# An antibody Fv against the core-binding domain of XerC

The binder covered a largely helical face of the core-binding domain of the tyrosine recombinase XerC from Mycobacterium bovis. This surface took in the first helix, the last helix, and a loop leading into a short helix between them. Every structure and every statement about binding here came from computational prediction, not measurement.

Target sequence: MQAILDEFDEYLALQCGRSVHTRRAYLGDLRSLFAFLADRGSSLDALTLSVLRSWLAATAGAGAARTTLARRTSAVKAFTAWAV

Starting Fv: VH: QVQLVQSGGEVKKPGASVKVSCKASGYRFRFRHISWVRQAPGQGLEWMGWIFPNSDRTNYEQKFQGRVTMTTDTSTGTAYMELRSLTSDDTAVYYCARIMKYPFTFRAASAIDVWGQGTTVTVSS VL: DIQLTQSPDSLAVSLGERATINCKSSQSLYDDDEDEDLLAWYQQKPGQPPKLLIYWASNRASGVPDRFSGSGSGTDFTLTISSLQAEDVAVYYCQQSHNGTYTFGGGTKVDIK

Predicted structure:
């Protein structure tokens, strides 16, 4: 899992020109998603739109701001686009 | 451009094993399931199983459970399928193929979008 | 285990006419997570690997001509070729991917009459 995050971080820096702040936030969001999957006995190959909606709902239920939800959505969009 | 290039045809005796390779290029190998499908002469398509390179997790069709092993080498972008204890019923063209991926899903739940050229395996005494 | 039954086994259709191929599943192919029916259609010509035509029952794959269309839901699915061309002579297969396993139908051979 860390190897994936390292590769994605490199992609964001070198090919997308993202700032250190944005990259750190996106990696934190992805670690949260991967932990969410692991807590449910799942791994990346079980990721679906339904799972993503559940993760964002749990984020909102924990009191996260709207800007945090938007950033998490952007992080996942960037990650899934990179993975295609 | 996306390609799956398979190893050359093989002739085997009953009881032997065969290992077919499938070299992928033009896409992120780690995040796409590779499926293996075979077709006996004059017959339809038969799914054998898939592997997810990121985790090496596999799902084998029940018929092949215990006889097939699917592996990947992510450093070379190569998938392998080994079929053991061959009989003449295993004579077929063997295809590696990539399962289509949609945004926000990594699960094997879609069609097969790219196929290798096929590898002919002939099992004869 | 999900079984797919294709019909007919073969058909001959005049050039420019409509060809209709049916696929029936022993179980529903609707998937709650994807909100789609997990059925695909492939075309295979002699000596070639299969080519994807339709995914998730009704979506045309990139580069597939408009004359190919898929319809149906649940257990009953149809591939339609609205105006058969000479290049459409092939064997057509349906395929399901429900439950993370893959099953192909027995195939339908389409010829020019």
């Amino acid at each position: 899992m860390q190897a994936i995050l390292d590769e994605f971080d490199e992609y964001l820096a070198l090919q997308c020109g993202r700032s250190v702040h944005t990259r750190r936030a996106y990696l934190g969001d992805l670690r949260s998603l991967f932990a969410f999957l692991a807590d449910r006995g799942s791994s990346l190959d079980a990721l679906t739109l339904s799972v993503l909606r559940s993760w964002l709902a749990a984020t909102a239920g924990a009191g996260a701001a709207r800007t945090t939800l938007a950033r998490r959505t952007s992080a996942v969009k960037a990650f899934t686009a990179w993975a295609v | 451009q996306v390609q799956l290039v398979q190893s050359g045809g093989e002739v085997k005796k009953p009881g032997a094993s065969v290992k077919v390779s499938c070299k992928a290029s033009g896409y992120r190998f780690r995040f796409r399931h590779i499926s293996w499908v075979r077709q006996a002469p004059g017959q339809g398509l038969e799914w054998m199983g898939w592997i997810f390179p990121n985790s090496d997790r596999t799902n084998y069709e029940q018929k092949f459970q215990g006889r097939v092993t699917m592996t990947t080498d992510t450093s070379t972008g190569t998938a392998y399928m080994e079929l053991r204890s061959l009989t003449s019923d295993d004579t077929a063209v063997y295809y590696c193929a990539r399962i289509m991926k949609y945004p926000f899903t990594f699960r094997a739940a879609s069609a097969i979008d790219v196929w290798g050229q096929g590898t002919t395996v002939t099992v004869s005494s | 285990d999900i079984q797919l039954t294709q019909s007919p086994d073969s058909l001959a259709v005049s050039l420019g006419e409509r060809a209709t191929i049916n696929c029936k599943s022993s179980q529903s192919l609707y998937d709650d997570d994807e909100d789609e029916d997990l059925l695909a259609w492939y075309q295979q010509k002699p000596g070639q690997p299969p080519k994807l035509l339709i995914y998730w029952a009704s979506n045309r794959a990139s580069g597939v001509p408009d004359r190919f269309s898929g319809s149906g839901s649940g257990t009953d699915f149809t591939l339609t070729i609205s105006s058969l061309q000479a290049e459409d002579v092939a064997v057509y297969y349906c395929q399901q991917s429900h439950n993370g396993t893959y099953t192909f139908g027995g195939g339908t051979k389409v010829d020019i009459k």

Residues are numbered sequentially along each chain, not by an antibody convention. Binder residues are marked heavy or light. Each step mutated the parent, the best design up to that point, and was judged against it.

## CDR-H3 and the target loop

Step 1. Following heavy S55N in CDR-H2 and F106I in CDR-H3, the target was predicted to be bound about as well as by the parent. Heavy F106 had rested against target L44, D45, L47, F79 and A83. The smaller isoleucine kept only L44 and L47, along with the main-chain hydrogen bond to L47. Heavy N55 added a hydrogen bond to target S43, so gains and losses may have cancelled. The parent stayed.

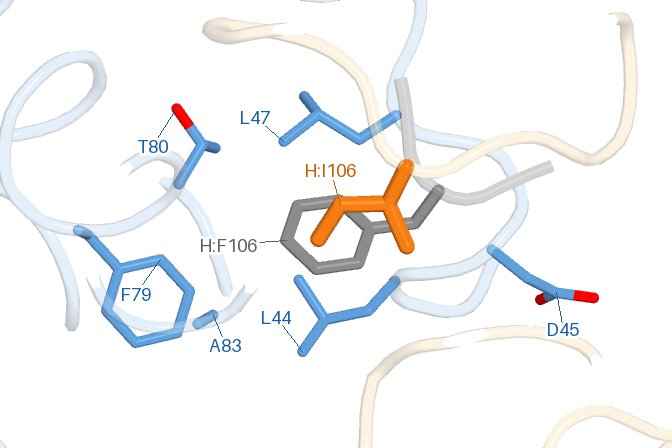
Heavy F106I beside target L44, L47 and F79, with the old side chain in gray, the new one in orange and target residues in blue. Throughout, dashed lines are the polar contacts of just the one model drawn; some don't hold up in repeat predictions, and the text doesn't count them.

Step 2. Heavy K101Q, T105V and F106I, all in CDR-H3, were predicted to roughly preserve affinity. Glutamine lay against target V84 as lysine had. Valine, lacking a hydroxyl, gave up the threonine's hydrogen bond to the backbone of target L47, while heavy I106 still bonded to that backbone and reached target T80. The threonine's bond thus seemed dispensable here, but the parent was unchanged.

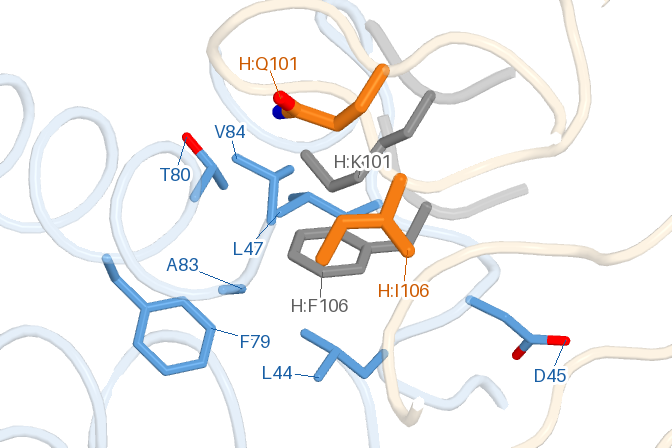
Heavy F106I and K101Q near target L44, L47, T80 and V84.

## CDR-H1, CDR-H3 and the last helix

Step 3. When heavy F31L and H33Y in CDR-H1 were applied with Y102F and T105V in CDR-H3, binding was predicted to strengthen. Heavy L31 held target I4 and A83 but lost the phenylalanine's contacts with L44 and W82. Heavy Y33 and F102 only grazed the target, and V105 made no lasting contact. Nearby, heavy P103 settled against target T80 and V84, and F106 gained T80. The loop may have sat better on the last helix, though no single mutation could be credited. This variant became the parent.

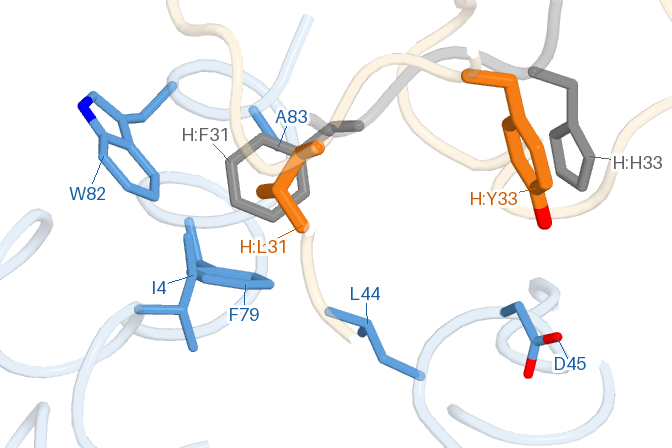
Heavy F31L and H33Y with target I4, D45, W82 and A83.

Step 4. The heavy S55N and F106I pair, made on the new parent, was predicted to hurt binding badly. Heavy S55 had been free of the target, while F106 had covered the mostly nonpolar patch of target L44, L47, F79, T80 and A83. The variant could not be placed reliably and was dropped. The same pair had been neutral in step 1, so its effect evidently depended on the surrounding residues.

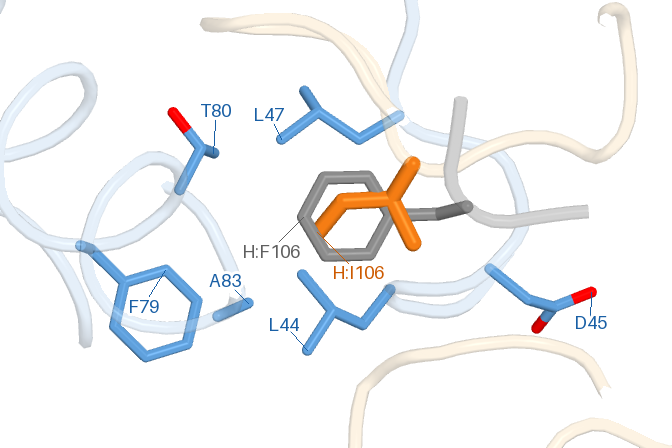
Heavy F106I with target L44, L47, F79 and A83.

Step 5. The variant with heavy N54D in CDR-H2 and P103E, F106I and A109I in CDR-H3 was modelled as binding less tightly than the parent. Heavy E103 traded the proline's contacts with target T80 and V84 for a salt bridge to K77, and heavy I106 again covered less than phenylalanine. Heavy D54 and I109 made no stable contact. An exposed salt bridge competes with water and may not have repaid the lost packing. The parent was kept.

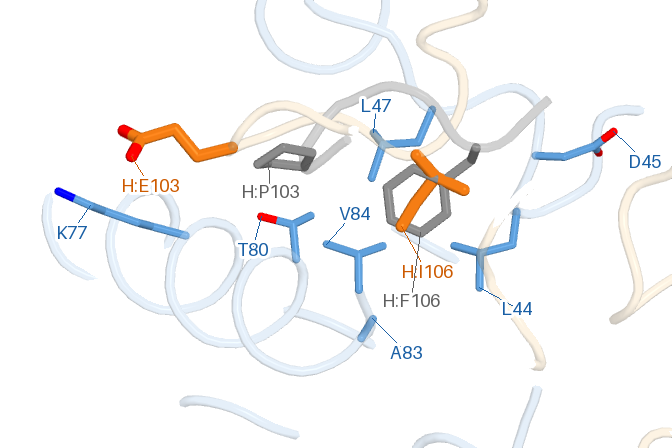
Heavy F106I and P103E with target L44, L47, K77 and T80.

Step 6. The main point about heavy K101Q, P103I and F106I was that together they greatly strengthened the predicted interaction. Heavy I103 lay against target K77 and A81, where a branched hydrocarbon could meet the lysine's aliphatic stem. Heavy I106 touched target L44 and T80 and made main-chain bonds to A46 and L47, while Q101 only skimmed A83 and V84. Heavy Y33 also gained a hydrogen bond to the backbone of target D45. P103I was the only mutation not tried before, but it was not isolated. All three were carried forward.

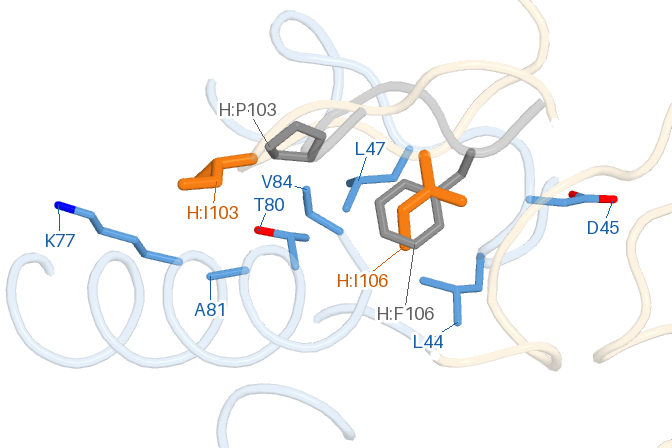
Heavy F106I and P103I among target L44, L47, K77 and A81.

## Around target D45 and the helices under CDR-H3

Step 7. Following heavy Y33E and F104W, predicted binding was far weaker than the parent's. Glutamate lost the tyrosine's bond to the backbone of target D45 and may have been repelled by that acidic residue. Heavy F104, in CDR-H3, had nestled among target L52, T73, V76 and K77, and the larger tryptophan exchanged V76 for L49. Either mutation could have been responsible, and neither was kept.

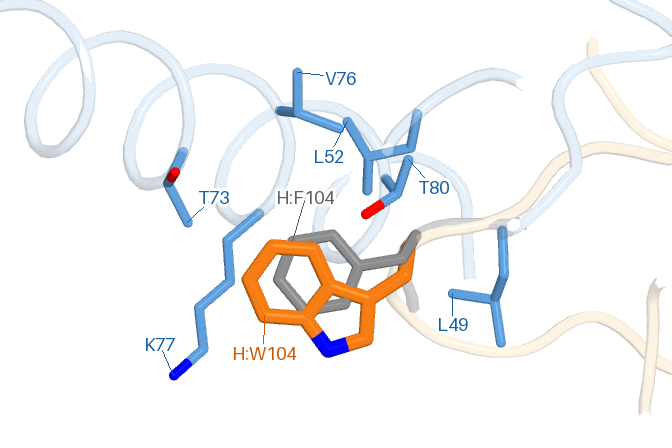
Heavy F104W among target L49, L52, T73, V76 and K77.

Step 8. Heavy Y33R, F102N, I103H and V105I were predicted to reduce affinity sharply. In the parent, heavy Y33 had bonded to target D45, F102 had brushed V84, I103 had lain on K77 and A81, and V105 had touched L49. The variant gave no trustworthy binding geometry and was discarded. Making heavy 102 and 103 polar beside the last helix was one possible cause.

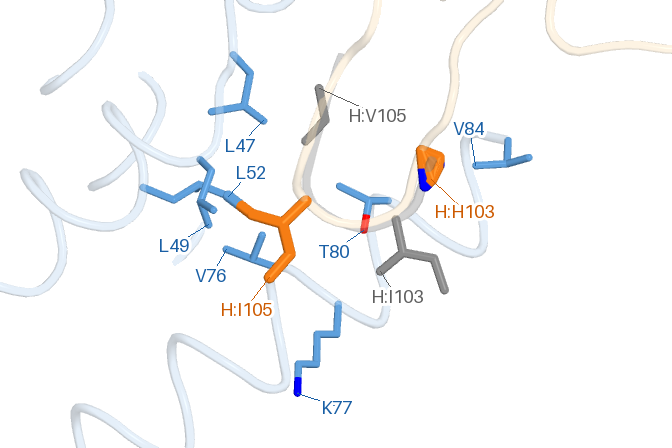
Heavy V105I and I103H with target L49, K77 and T80.

Step 9. When heavy F52G and S55R in CDR-H2 were applied with F104W and I106N, predicted binding weakened greatly. Glycine removed a ring that had leaned on target D45, and asparagine put a polar amide where isoleucine had met target L44 and T80. Both were plausible costs, but the model of the complex was too uncertain to tell. The parent stayed.

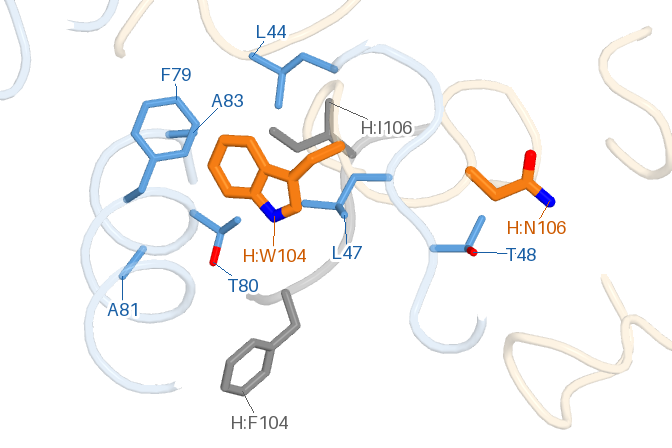
Heavy F104W and I106N near target L44, L47 and T80, with the variant laid onto the earlier design's pose.

## CDR-H1, CDR-H2 and the rim of the site

Step 10. The heavy R32V and F102M changes, in CDR-H1 and CDR-H3, hurt predicted binding. The old side chains had only brushed target A83 and V84, and the new ones touched A83 and T80 just as lightly. These contacts did not explain the loss, and the variant was set aside.

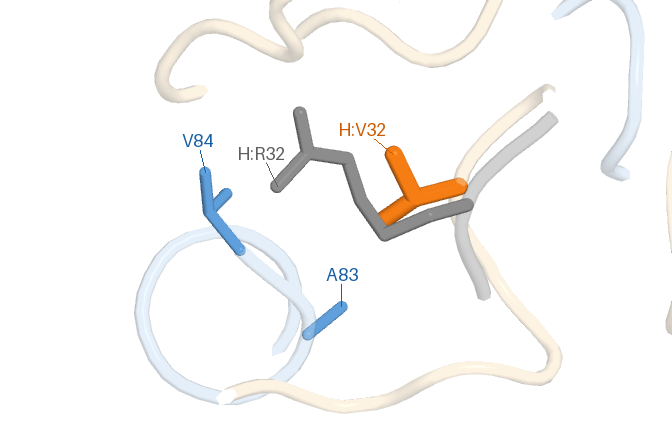
Heavy R32V beside target A83 and V84.

Step 11. The heavy L31A and I103T variant was computed to bind far less tightly than the parent. Leucine had reached target I4, F79, W82 and A83, whereas alanine reached only A83. Threonine kept target K77 but lost A81. Both mutations removed nonpolar bulk from the interface, a likely reason for the drop. Neither was retained.

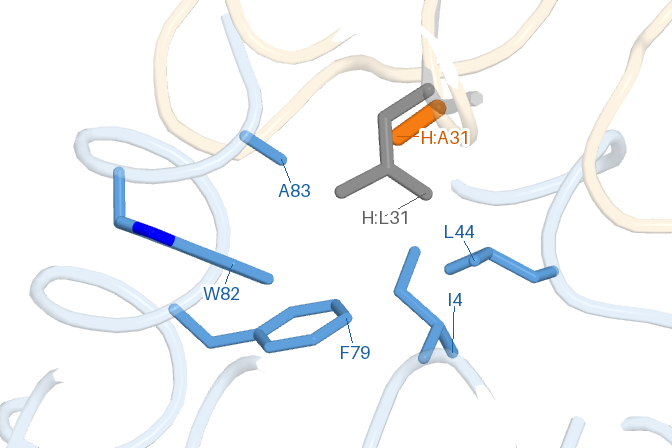
Heavy L31A facing target I4, F79, W82 and A83.

Step 12. Heavy F52Y, R107S and I112M, with light N99G in CDR-L3, weakened the predicted interaction. Tyrosine sat against target D45 as phenylalanine had. In CDR-H3, arginine had skimmed target D45 through T48, and serine skimmed only D45. Heavy 112 and light 99 had no lasting target contact before or after. Heavy I106 lost its bond to target A46, but the cause of the decline was unclear. The parent was kept.

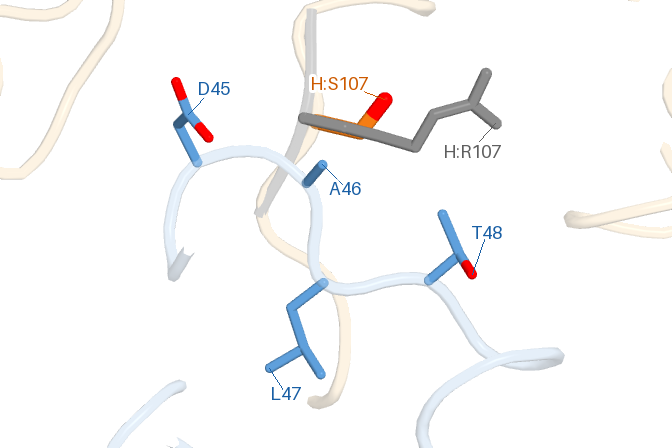
Heavy R107S along target D45, A46, L47 and T48.

Step 13. Following heavy R30E and L31H in CDR-H1 with I106F, the target was expected to be bound far worse than by the parent. Heavy R30 had formed a salt bridge with target E7, so glutamate probably set like charges together, while histidine brought polarity to the leucine's hydrophobic niche. Phenylalanine at heavy 106 had been accommodated earlier, making it a less obvious suspect. No dependable complex emerged, and the variant was dropped.

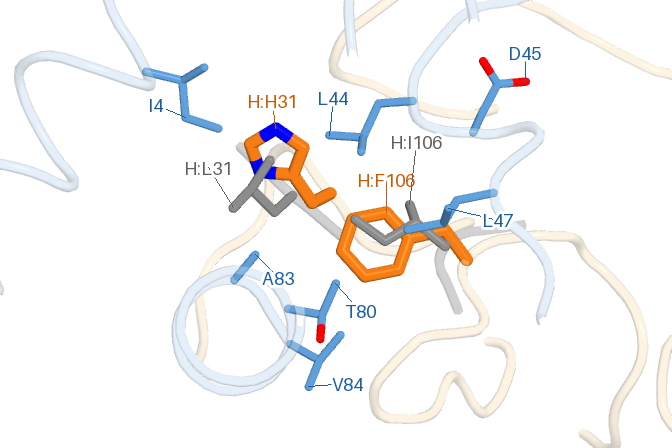
Heavy I106F and L31H with target I4, L44, L47 and A83.

## The first helix and the neighbouring patches

Step 14. Heavy N54I and F104L were predicted to reduce affinity. Isoleucine pressed against target M1 and I4, which asparagine had only grazed. Leucine gained target L49 but lost T73. The flat ring at heavy 104 may have fitted between the helices better, although its role was not isolated. The parent stayed.

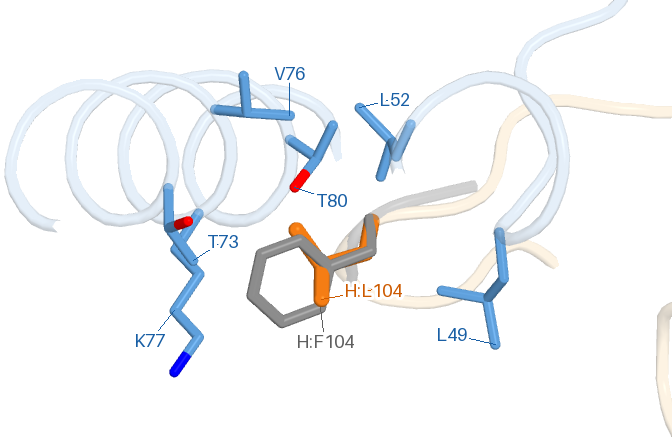
Heavy F104L among target L49, L52, T73 and K77.

Step 15. When heavy Y33H and F102L were applied, the modelled binding weakened. The shorter histidine lost the hydrogen bond to the backbone of target D45, and leucine lost the slight contact with target V84. As in step 7, the decline was consistent with a role for the tyrosine's reach. Both mutations were discarded.

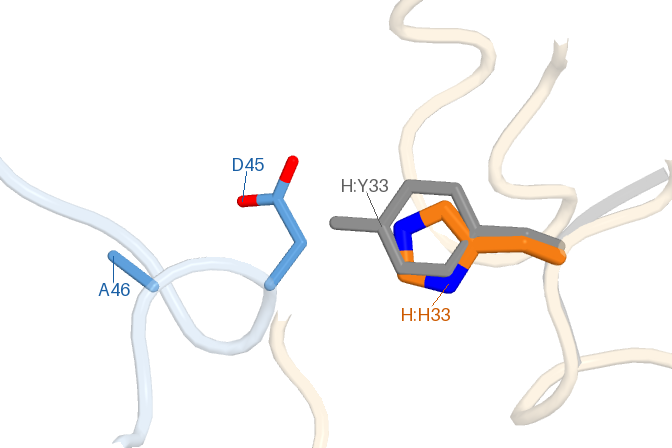
Heavy Y33H next to target D45 and A46.

Step 16. The heavy R30W and L31V changes, with light D33N in CDR-L1, hurt predicted binding severely. Tryptophan spread over target A3, I4 and E7 but replaced the salt bridge with a hydrogen bond. Valine fell short of target F79 and W82. Light N33 kept target T48 and added S50. The added surface contacts apparently could not offset the lost charge pair and shallower packing, and the parent was retained.

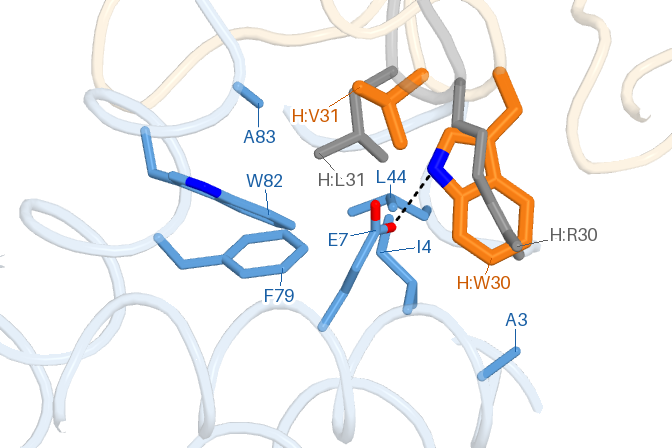
Heavy L31V and R30W with target A3, I4, E7, F79 and W82.

Step 17. The heavy R30L and I103P variant was predicted to bind much less tightly than the parent. Leucine kept target I4 but could not pair with E7, and proline touched target A81 without K77. Heavy I106 also lost its bond to target A46, perhaps because proline constrained the loop. The variant was not carried forward.

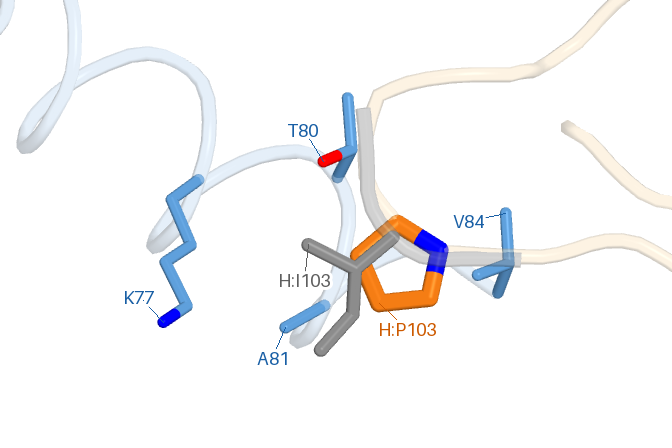
Heavy I103P beside target K77, T80 and A81.

Step 18. Heavy N54L and R107S strengthened the predicted interaction. Leucine only grazed target L44, and serine only D45, both touching less than their predecessors. Heavy R28 regained a hydrogen bond to the backbone of target W82, and heavy I106 gained target D45 while losing its bond to A46. The same shifts had accompanied R107S in step 12, where predicted binding fell, so they did not explain the gain. This variant became the parent.

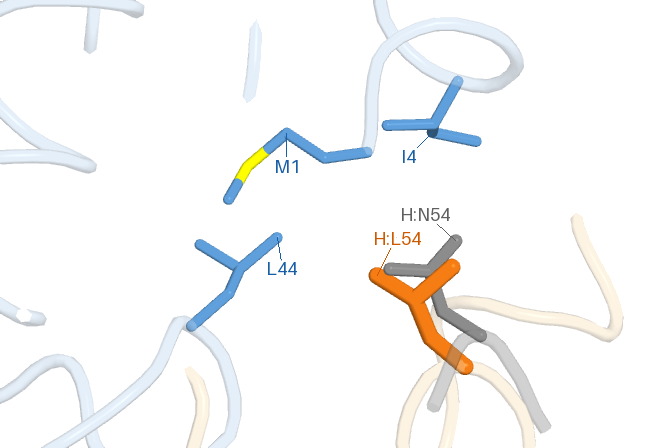
Heavy N54L near target M1, I4 and L44.

## What the target wants from a binder

The step 18 design was the best overall, with a confidently modelled interface and far better predicted binding than the start. It carried heavy F31L, H33Y, N54L, K101Q, Y102F, P103I, T105V, F106I and R107S.

Final Fv: VH: QVQLVQSGGEVKKPGASVKVSCKASGYRFRLRYISWVRQAPGQGLEWMGWIFPLSDRTNYEQKFQGRVTMTTDTSTGTAYMELRSLTSDDTAVYYCARIMQFIFVISAASAIDVWGQGTTVTVSS VL: DIQLTQSPDSLAVSLGERATINCKSSQSLYDDDEDEDLLAWYQQKPGQPPKLLIYWASNRASGVPDRFSGSGSGTDFTLTISSLQAEDVAVYYCQQSHNGTYTFGGGTKVDIK

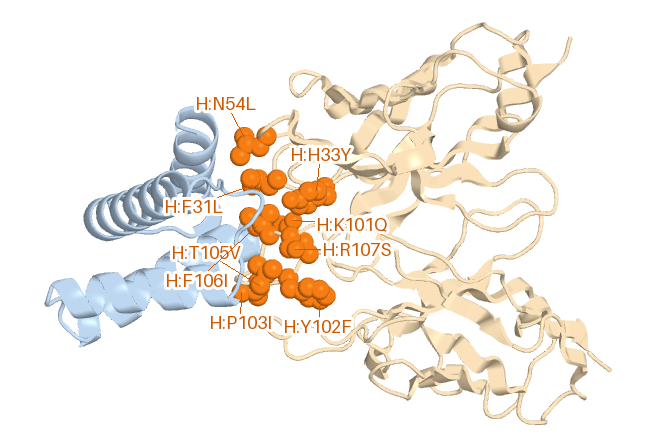
The final complex, with the target in pale blue, the binder in pale orange and side chains that differ from the start as orange spheres.

Because mutations always came in groups, preferences at single positions remained inferences. The predictions favored a nonpolar CDR-H3: isoleucine at heavy 103 against target K77 and A81, phenylalanine at 104 against L52, T73 and K77, and valine at 105 against L49. Heavy 106 suited a hydrophobic side chain beside target L44, with its backbone bonded to L47. Whether isoleucine served there depended on the other residues.

In CDR-H1, the predictions favored arginine at heavy 30 for target E7, leucine at 31 for I4, W82 and A83, and tyrosine at 33 for the backbone of D45. Heavy F52 and the salt-bridging R57 also met target D45, and light D33 bonded to the backbone of target L49 and S50.

The predictions disfavored variants that removed the charge pair with target E7, replaced heavy Y33 or F104, shrank heavy 31 below leucine, or put polar side chains at heavy 31, 103 or 106. New contacts alone were no guide to better predicted binding.